# Design review: a minibinder against Toxin Doc

Target, Toxin Doc from Actinomycetes: MIVYLKLEDVLVAHRVVTGTEHDAVRDLGLLQSAVDRPSATVFGDDAYPTVWEKAAALLESLARNHGFVDGNKRTAWVATWAFLEVNGHPLADWFDQDAAEDLVLAVAQGRLDVKRVASELVKFGCG

Starting binder: MSVSFKKLEEKVEKILDRFSDYDEEVEEALDELEEELKKSKGDSKEEQAYIEAFLYILEMAKKKPVHDFRRLLKIFLFFIKYFDKLVVF

Predicted starting complex, target first:
């Protein structure tokens, strides 16, 4: 059973990456929509069937929706891996940070579909 | 006083290992963590931001005690584990 993040988890991730004590939220509704996307269904079936596709949907929505004033890409990365971690898929102890940045930038620019993002995310996990 | 993220990690892991459900023992353990963090100072701006995020997590965990505290503590562990590695961009 998948453990989905709540809005509060994404707000914590944002605080961690920006070092701010204030909510720098531009649009709370866009943040809630991003948080809800991984659990989306179409005619009763999951729109994103695998945990990796759910993670990709979360990454894409947070990186592109601009729900925060600043730090959307970093928050998207951190929140996505928090989601994967609580679902038993830890981030590797070492990973290519330039590749991670390139992936998130490509996602924010709309250059990758969800299935491709999911396959790229797998490469950063433990085994 | 400097914060020891390794000791915090061990304490959170112990709570998760011992308790499935929120009860008075969990509440006491979370209160002890909160008091320790309130006395702590980060040695850097990044460490201080983590302390503030952890205090927020503990506050939320006490407000929603059923299964939500376990999810929040697992996220706490994630941030501790990747403290130096999440400032990629």
């Amino acid at each position: 059973m998948i453990v989905y993040l709540k809005l509060e988890d994404v707000l914590v991730a944002h605080r961690v990456v920006t070092g701010t004590e204030h909510d720098a939220v531009r649009d709370l509704g866009l943040l809630q929509s991003a948080v809800d996307r991984p659990s989306a269904t179409v005619f009763g079936d999951d729109a994103y069937p695998t945990v990796w596709e759910k993670a990709a949907a979360l990454l894409e929505s947070l990186a592109r929706n601009h729900g925060f004033v600043d730090g959307n890409k970093r928050t998207a990365w951190v929140a996505t891996w928090a989601f994967l971690e609580v679902n038993g898929h830890p981030l590797a102890d070492w990973f290519d940070q330039d590749a991670a940045e390139d992936l998130v930038l490509a996602v924010a620019q709309g250059r990758l579909d969800v299935k491709r993002v999911a396959s790229e995310l797998v490469k950063f996990g433990c085994g | 006083m400097s914060v020891s993220f390794k000791k915090l990690e061990e304490k959170v892991e112990k709570i998760l290992d011992r308790f499935s459900d929120y009860d008075e023992e969990v509440e006491e353990a979370l209160d002890e963590l909160e008091e320790e963090l309130k006395k702590s100072k980060g040695d850097s701006k990044e460490e201080q931001a983590y302390i503030e995020a952890f205090l927020y997590i503990l506050e939320m965990a006490k407000k929603k005690p059923v299964h939500d505290f376990r999810r929040l503590l697992k996220i706490f562990l994630f941030f501790i584990k990747y403290f130096d590695k999440l400032v990629v961009f």

All structures and outcomes here are computed rather than measured, with each effect drawn from a comparison of predicted interfaces.

## D43→K/Y56→M

Predicted affinity after D43→K/Y56→M is improved over the starting binder. In binder helix 3, methionine keeps the tyrosine's contacts with target V12 and R15, and its flexible chain may fit there more easily than a ring. Binder M60 also reaches target E8, and binder E52 no longer lies near the like-charged target E21. Loop position 43 makes no lasting contact in either form, though its share of the gain is unknown. Both changes carry forward.

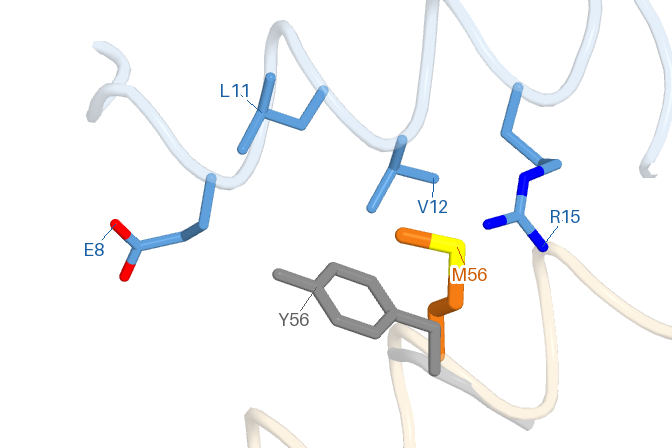
Y56→M beside target E8, L11, V12 and R15, with the old side chain gray, the new one orange and target residues blue. In every panel, a dashed line is a polar contact in that particular model; the text counts only contacts that most of the models share.

## E52→D/M56→Y/F79→L/F89→L

With E52→D/M56→Y/F79→L/F89→L, the modelled binder appears to bind less tightly than the best design so far. In helix 4, L79 retains target V16 but loses V12, A13 and V78. At the binder's C-terminus, L89 loses target W77 and the backbone hydrogen bond to R74. D52 leaves target T20 and only grazes R15, while Y56 meets the same residues as methionine. Thinner hydrophobic packing may contribute, but no single change can be blamed.

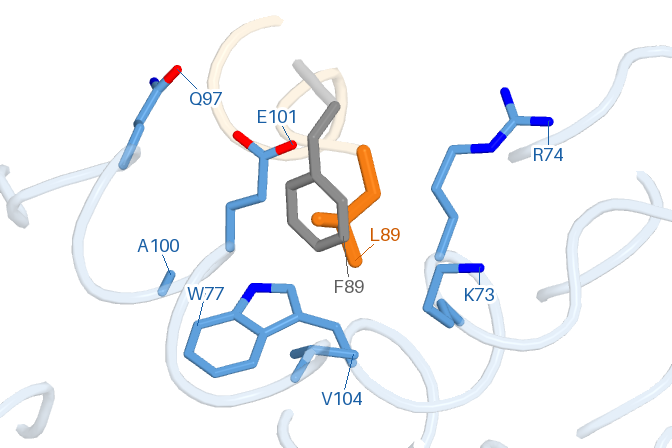
F89→L among target K73, R74, W77, E101 and V104.

## E52→D/Y82→D

Applied to this binder, E52→D/Y82→D is predicted to be detrimental. Y82, in helix 4, rests against target L91 and hydrogen-bonds to its backbone. Aspartate does neither, plausibly because a short, charged group is a poor partner for leucine. D52 has no lasting contact here, and binder F89 loses its backbone bond to target R74.

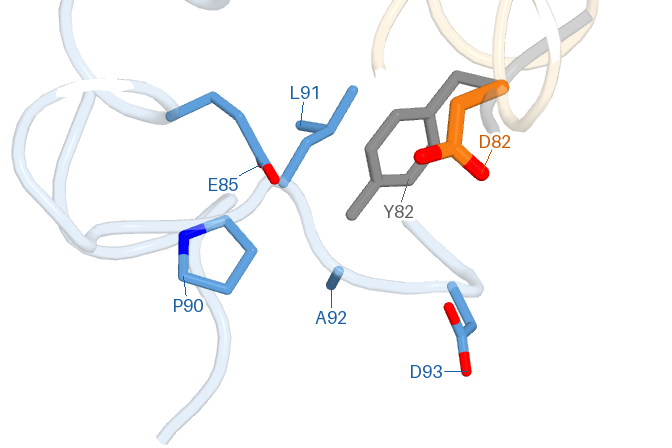
Y82→D near target E85, L91 and D93.

## I75→Y/Y82→F

The computed verdict on the I75→Y/Y82→F variant is strongly detrimental. In helix 4, I75 lies against target D9, and the larger tyrosine also reaches L5, A82 and V86. F82 stays on target L91 but lacks the hydroxyl that bonded to its backbone. The ring at 75 may be too bulky, although the pairing leaves that uncertain. Touching more of the target does not guarantee a better prediction.

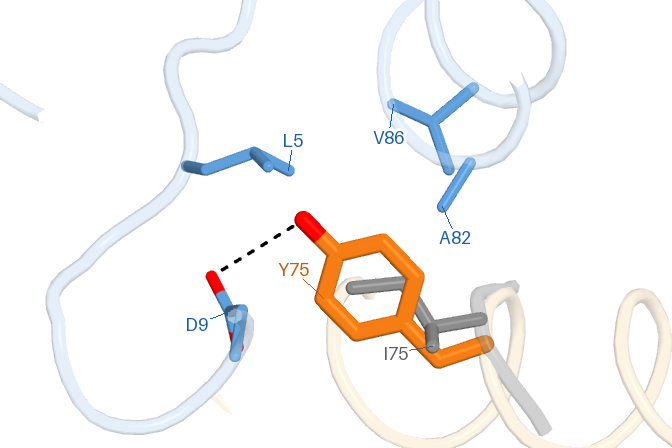
I75→Y with target L5, D9, A82 and V86.

## D68→R/V87→L

Our model suggests that D68→R/V87→L greatly hinders recognition of the target. Reversing the charge at loop position 68 trades a salt bridge with target K6 for one with E8. In the binder's tail, V87 only brushes target V17 and R74, whereas leucine settles against V17. These contacts look reasonable and do not explain so large a drop.

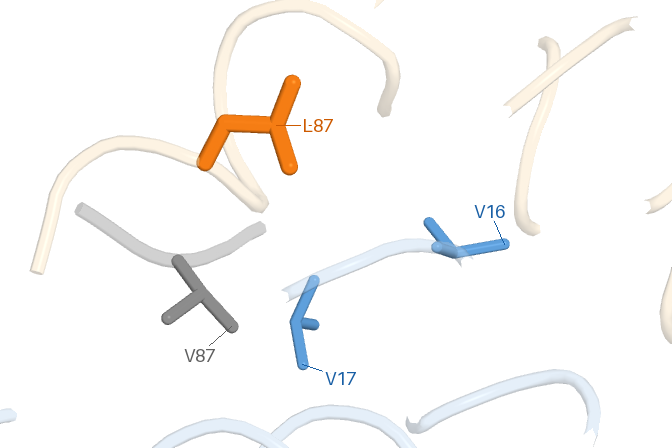
V87→L near target V16 and V17, with the old binder laid onto the new pose.

## R71→H/V87→H

Predicted affinity after R71→H/V87→H is sharply reduced. R71, in helix 4, forms salt bridges with target E8 and D9, despite the nearby positive K6. Histidine, shorter and mostly uncharged, hydrogen-bonds to D9 but forms neither bridge, which is a likely cost. H87 presses on target V17, as leucine does in the previous variant, so a larger residue there is also suspect.

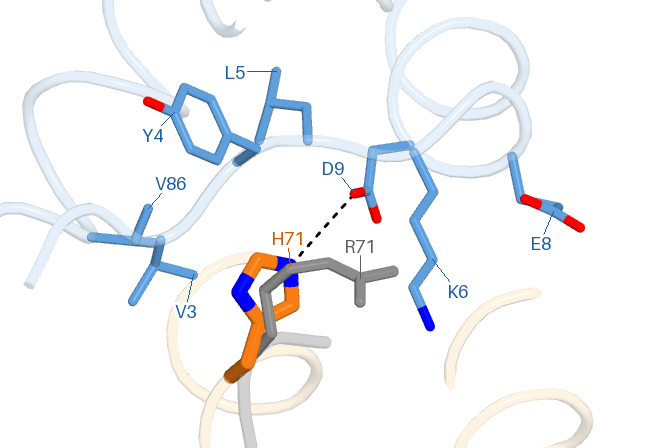
R71→H beside target V3, L5, K6, E8 and D9.

## I57→M/K81→M/Y82→F/F89→R

With I57→M/K81→M/Y82→F/F89→R, the modelled binder appears to bind far less tightly. F89 lies among target R74, W77, E101 and V104, while arginine keeps only a glancing contact with R74. A positive charge probably suits this partly hydrophobic site poorly, especially beside target K73 and R74. F82 again lacks the bond to target L91, M57 stays on target V12, and M81 gives up a faint contact with target E85.

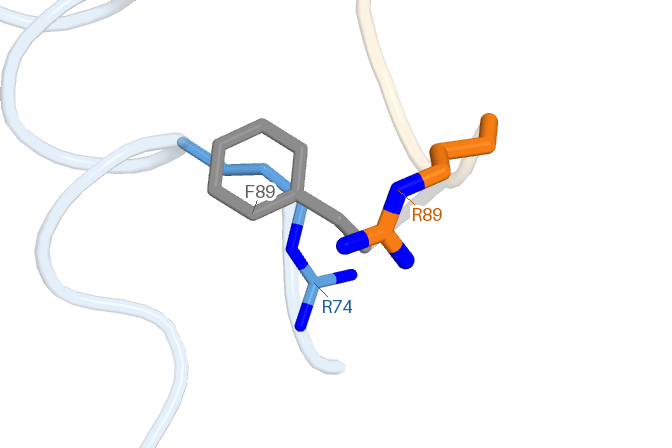
F89→R near target R74, with the old binder laid onto the new pose.

## E52→D/V66→T/F78→M/Y82→N

Applied to this binder, E52→D/V66→T/F78→M/Y82→N is predicted to be beneficial. D52 moves from target T20 to the oppositely charged R15. Binder A53 joins it there, while binder M56 gains target L11 and binder I75 gains target A82. In helix 4, M78 preserves the ring's contacts with target W81, A82 and E85. Loop residue T66 stays off the interface.

N82 remains against target L91 without the hydrogen bond, so that bond appears dispensable and its loss is a doubtful explanation for the earlier drops. Smaller side chains may let both helices sit closer, but the credit belongs to the group. All four changes carry forward.

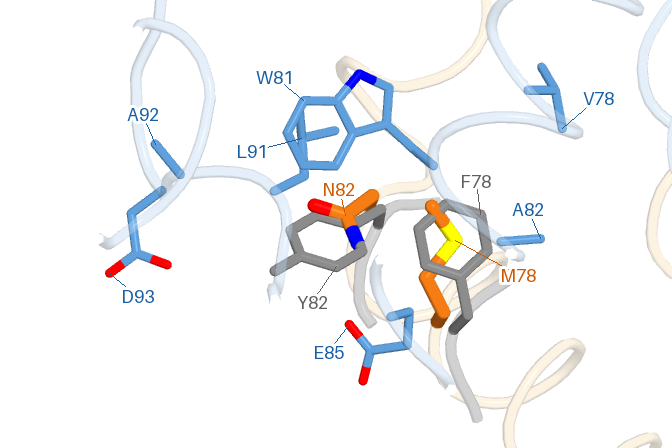
F78→M and Y82→N with target W81, A82, E85 and L91.

## A49→K/F79→Q

The computed verdict on the A49→K/F79→Q variant is strongly detrimental. No reliable bound arrangement emerges, so the new contacts cannot be read. Beforehand, A49 in helix 3 touches target V16, and F79 covers target V12, V16 and V78. A polar glutamine among those valines is a plausible problem, as is a lysine close to target R15.

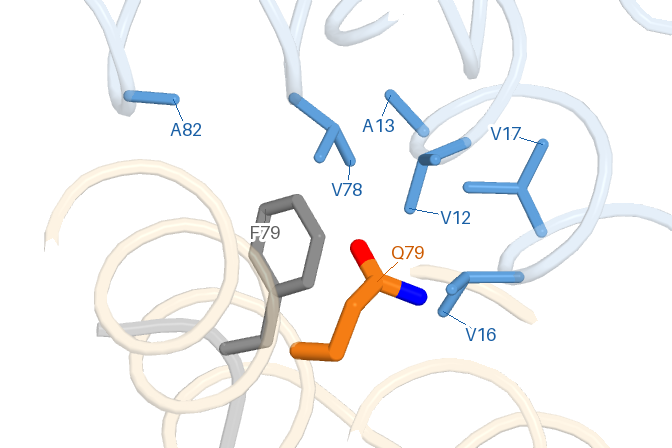
F79→Q with target V12, A13, V16 and V78.

## A49→N/F79→L

Our model suggests that A49→N/F79→L enhances recognition of the target. Asparagine keeps alanine's contact with target V16, hydrogen-bonds to its backbone and reaches G19. A short amide is well suited to bonding with exposed backbone at the end of a target helix. Binder D52 now forms a salt bridge with target R15.

L79 touches only target V16, as it does in the earlier variant that fared worse, so leucine may simply be tolerated. Both changes carry forward.

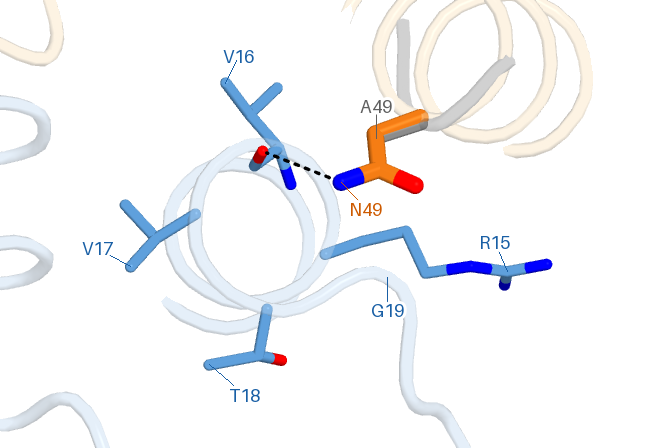
A49→N beside target R15, V16 and G19.

## A53→I/H67→F/R71→L/L86→G

Predicted affinity after A53→I/H67→F/R71→L/L86→G is sharply reduced, and the binder cannot be placed with confidence. Leucine cannot reproduce R71's salt bridges with target E8 and D9. Glycine removes the tail side chain that lies on target V78, and isoleucine adds bulk where A53 meets target R15. Any of these could matter, while H67 has no lasting contact to lose.

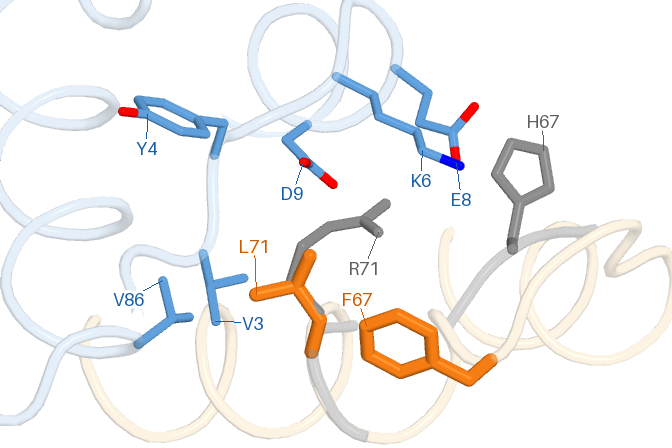
R71→L and H67→F near target K6, E8 and D9, with the variant laid onto the earlier design's pose.

## L79→F/F89→H

With L79→F/F89→H, the modelled binder appears to bind far less tightly. F79 regains target V12, A13 and V78, but the more polar H89 loses its hold on the site around target W77 and V104. Binder N49 also loses its bond to target V16, and binder L86 its backbone bond to target W77. Since earlier best designs carry F79, histidine is the likelier cause, though the ring at 79 could also conflict with N49.

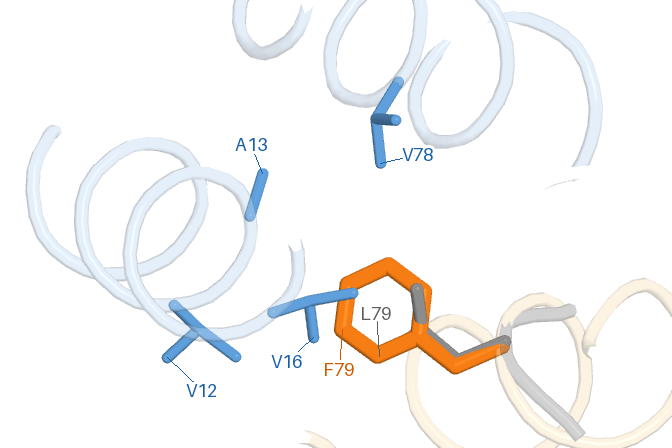
L79→F with target V12, A13, V16 and V78.

## A53→V/R71→F/K85→H/L86→K

Applied to this binder, A53→V/R71→F/K85→H/L86→K is predicted to be highly detrimental, leaving no dependable pose. Once more, position 71 loses the charge that pairs with target E8 and D9, and position 53 grows beside target R15. In the tail, histidine replaces a lysine that bonds to the backbone of target A92 and D93, and a charge replaces the leucine on target V78. The separate costs are unknown.

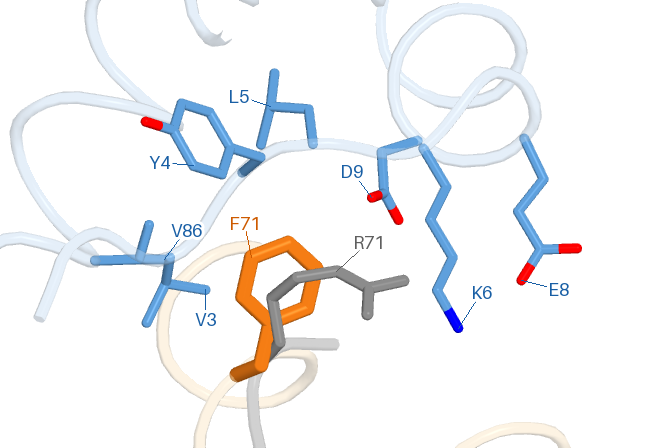
R71→F near target V3, K6, E8 and D9.

## K14→R/K81→R

The computed verdict on the K14→R/K81→R variant is inconsequential. Position 14, in helix 1, stays clear of the target. In helix 4, K81 has no lasting contact, whereas arginine forms a salt bridge with target E85. A bridge at the rim may gain little because water competes for both charges. Neither change is kept.

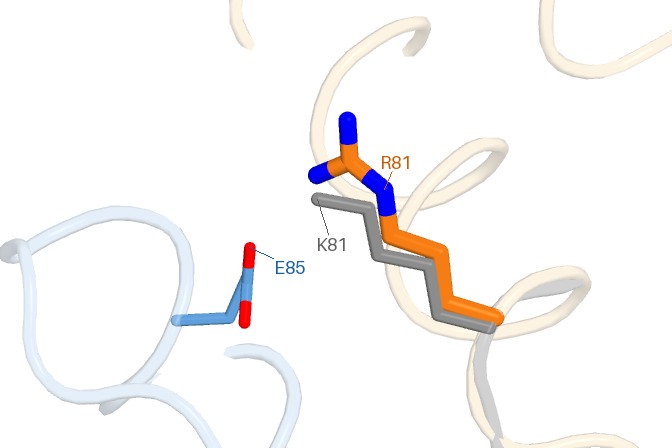
K81→R beside target E85.

## M60→T/H67→F/I75→M/M78→Q

Our model suggests that M60→T/H67→F/I75→M/M78→Q greatly hinders recognition of the target. The shorter T60 no longer reaches target E8, and the polar Q78 keeps target E85 but loses A82. M75 matches isoleucine's contacts, and F67 stays off the target. Binder N49 and D52 also lose their bonds to target V16 and R15, suggesting that poorer packing unsettles helix 3 well beyond the changed positions.

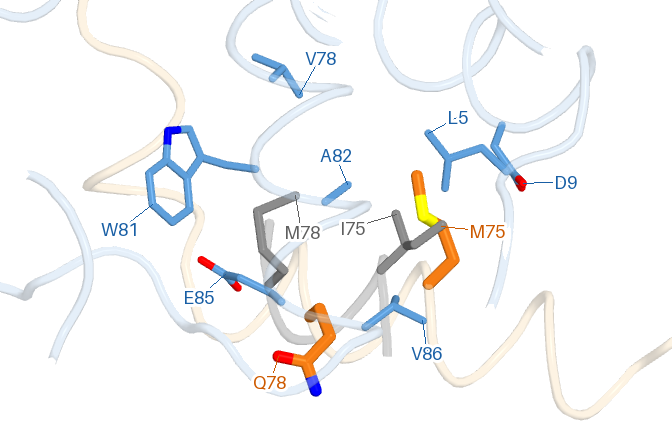
I75→M and M78→Q with target D9, W81, A82 and E85.

## H67→N/F89→V

Predicted affinity after H67→N/F89→V is essentially unchanged. Position 67 remains out of contact. V89 keeps target E101 but loses K73, R74, W77 and V104, and the contacts do not explain why this costs so little. The ring is evidently not essential in this setting, so lost packing alone is unlikely to account for the drops with arginine and histidine. Neither change is kept.

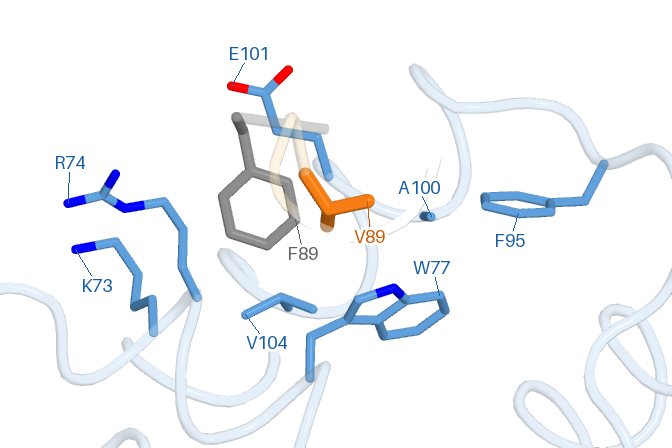
F89→V among target K73, R74, W77, E101 and V104.

## M56→Y/K74→I

With M56→Y/K74→I, the modelled binder appears to bind less tightly. Tyrosine keeps target V12 and R15 but loses L11. Binder D52 and A53 both lose target R15, salt bridge included, perhaps because the ring crowds that arginine. In helix 4, I74 only skims target V86, where lysine makes fuller contact. The result agrees with the earlier comparisons favoring methionine at 56, although none tests it alone.

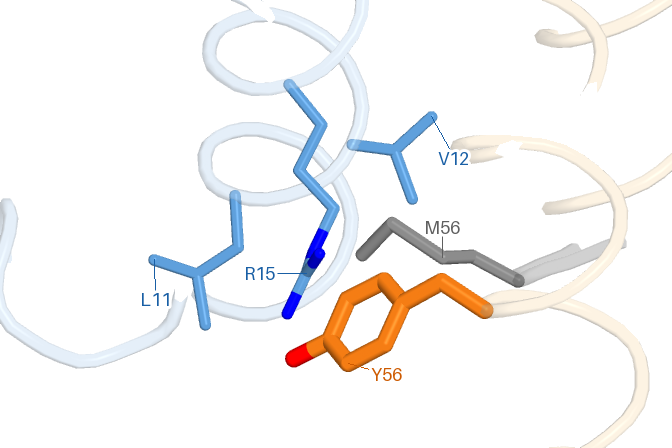
M56→Y beside target L11, V12 and R15.

## The final design

The overall best design carries D43→K/A49→N/E52→D/Y56→M/V66→T/F78→M/F79→L/Y82→N. It is predicted to bind far better than the starting binder, with a confidently modelled interface.

Final binder: MSVSFKKLEEKVEKILDRFSDYDEEVEEALDELEEELKKSKGKSKEEQNYIDAFLMILEMAKKKPTHDFRRLLKIFLMLIKNFDKLVVF

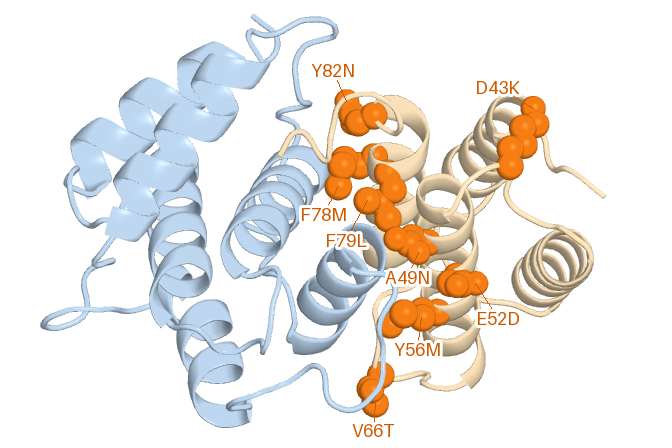
The whole final complex, with the target pale blue, the binder pale orange and side chains that differ from the start as orange spheres.

## What the predictions favor

Every variant combines changes, so these preferences are inferences. Along binder helix 3, the predictions favor a short amide at 49 for the backbone of target V16, aspartate at 52 for target R15, and a small alanine at 53. M56, I57 and M60 supply nonaromatic packing along target E8, L11 and V12.

In helix 4, they favor arginine at 71 against target E8 and D9, since every variant replacing it fares far worse. Isoleucine at 75 and methionine at 78 suit the surface around target A82. Position 79 takes a hydrophobic leucine or phenylalanine by target V16, and a neutral asparagine serves at 82 against target L91.

In the tail, the favored design keeps K85 on the backbone of target A92 and D93, L86 on target V78, and V88 on target F95 and Q97. Position 89 appears to prefer a nonpolar residue by target W77, with phenylalanine or valine faring about equally.

The predictions argue against added bulk at binder positions 53, 75 and 87, tyrosine at 56, glutamine at 78 or 79, aspartate or phenylalanine at 82, and arginine or histidine at 89. An extra salt bridge to target E85 brings no predicted gain. They favor side chains that fit together across both helices over those that merely touch more of the target.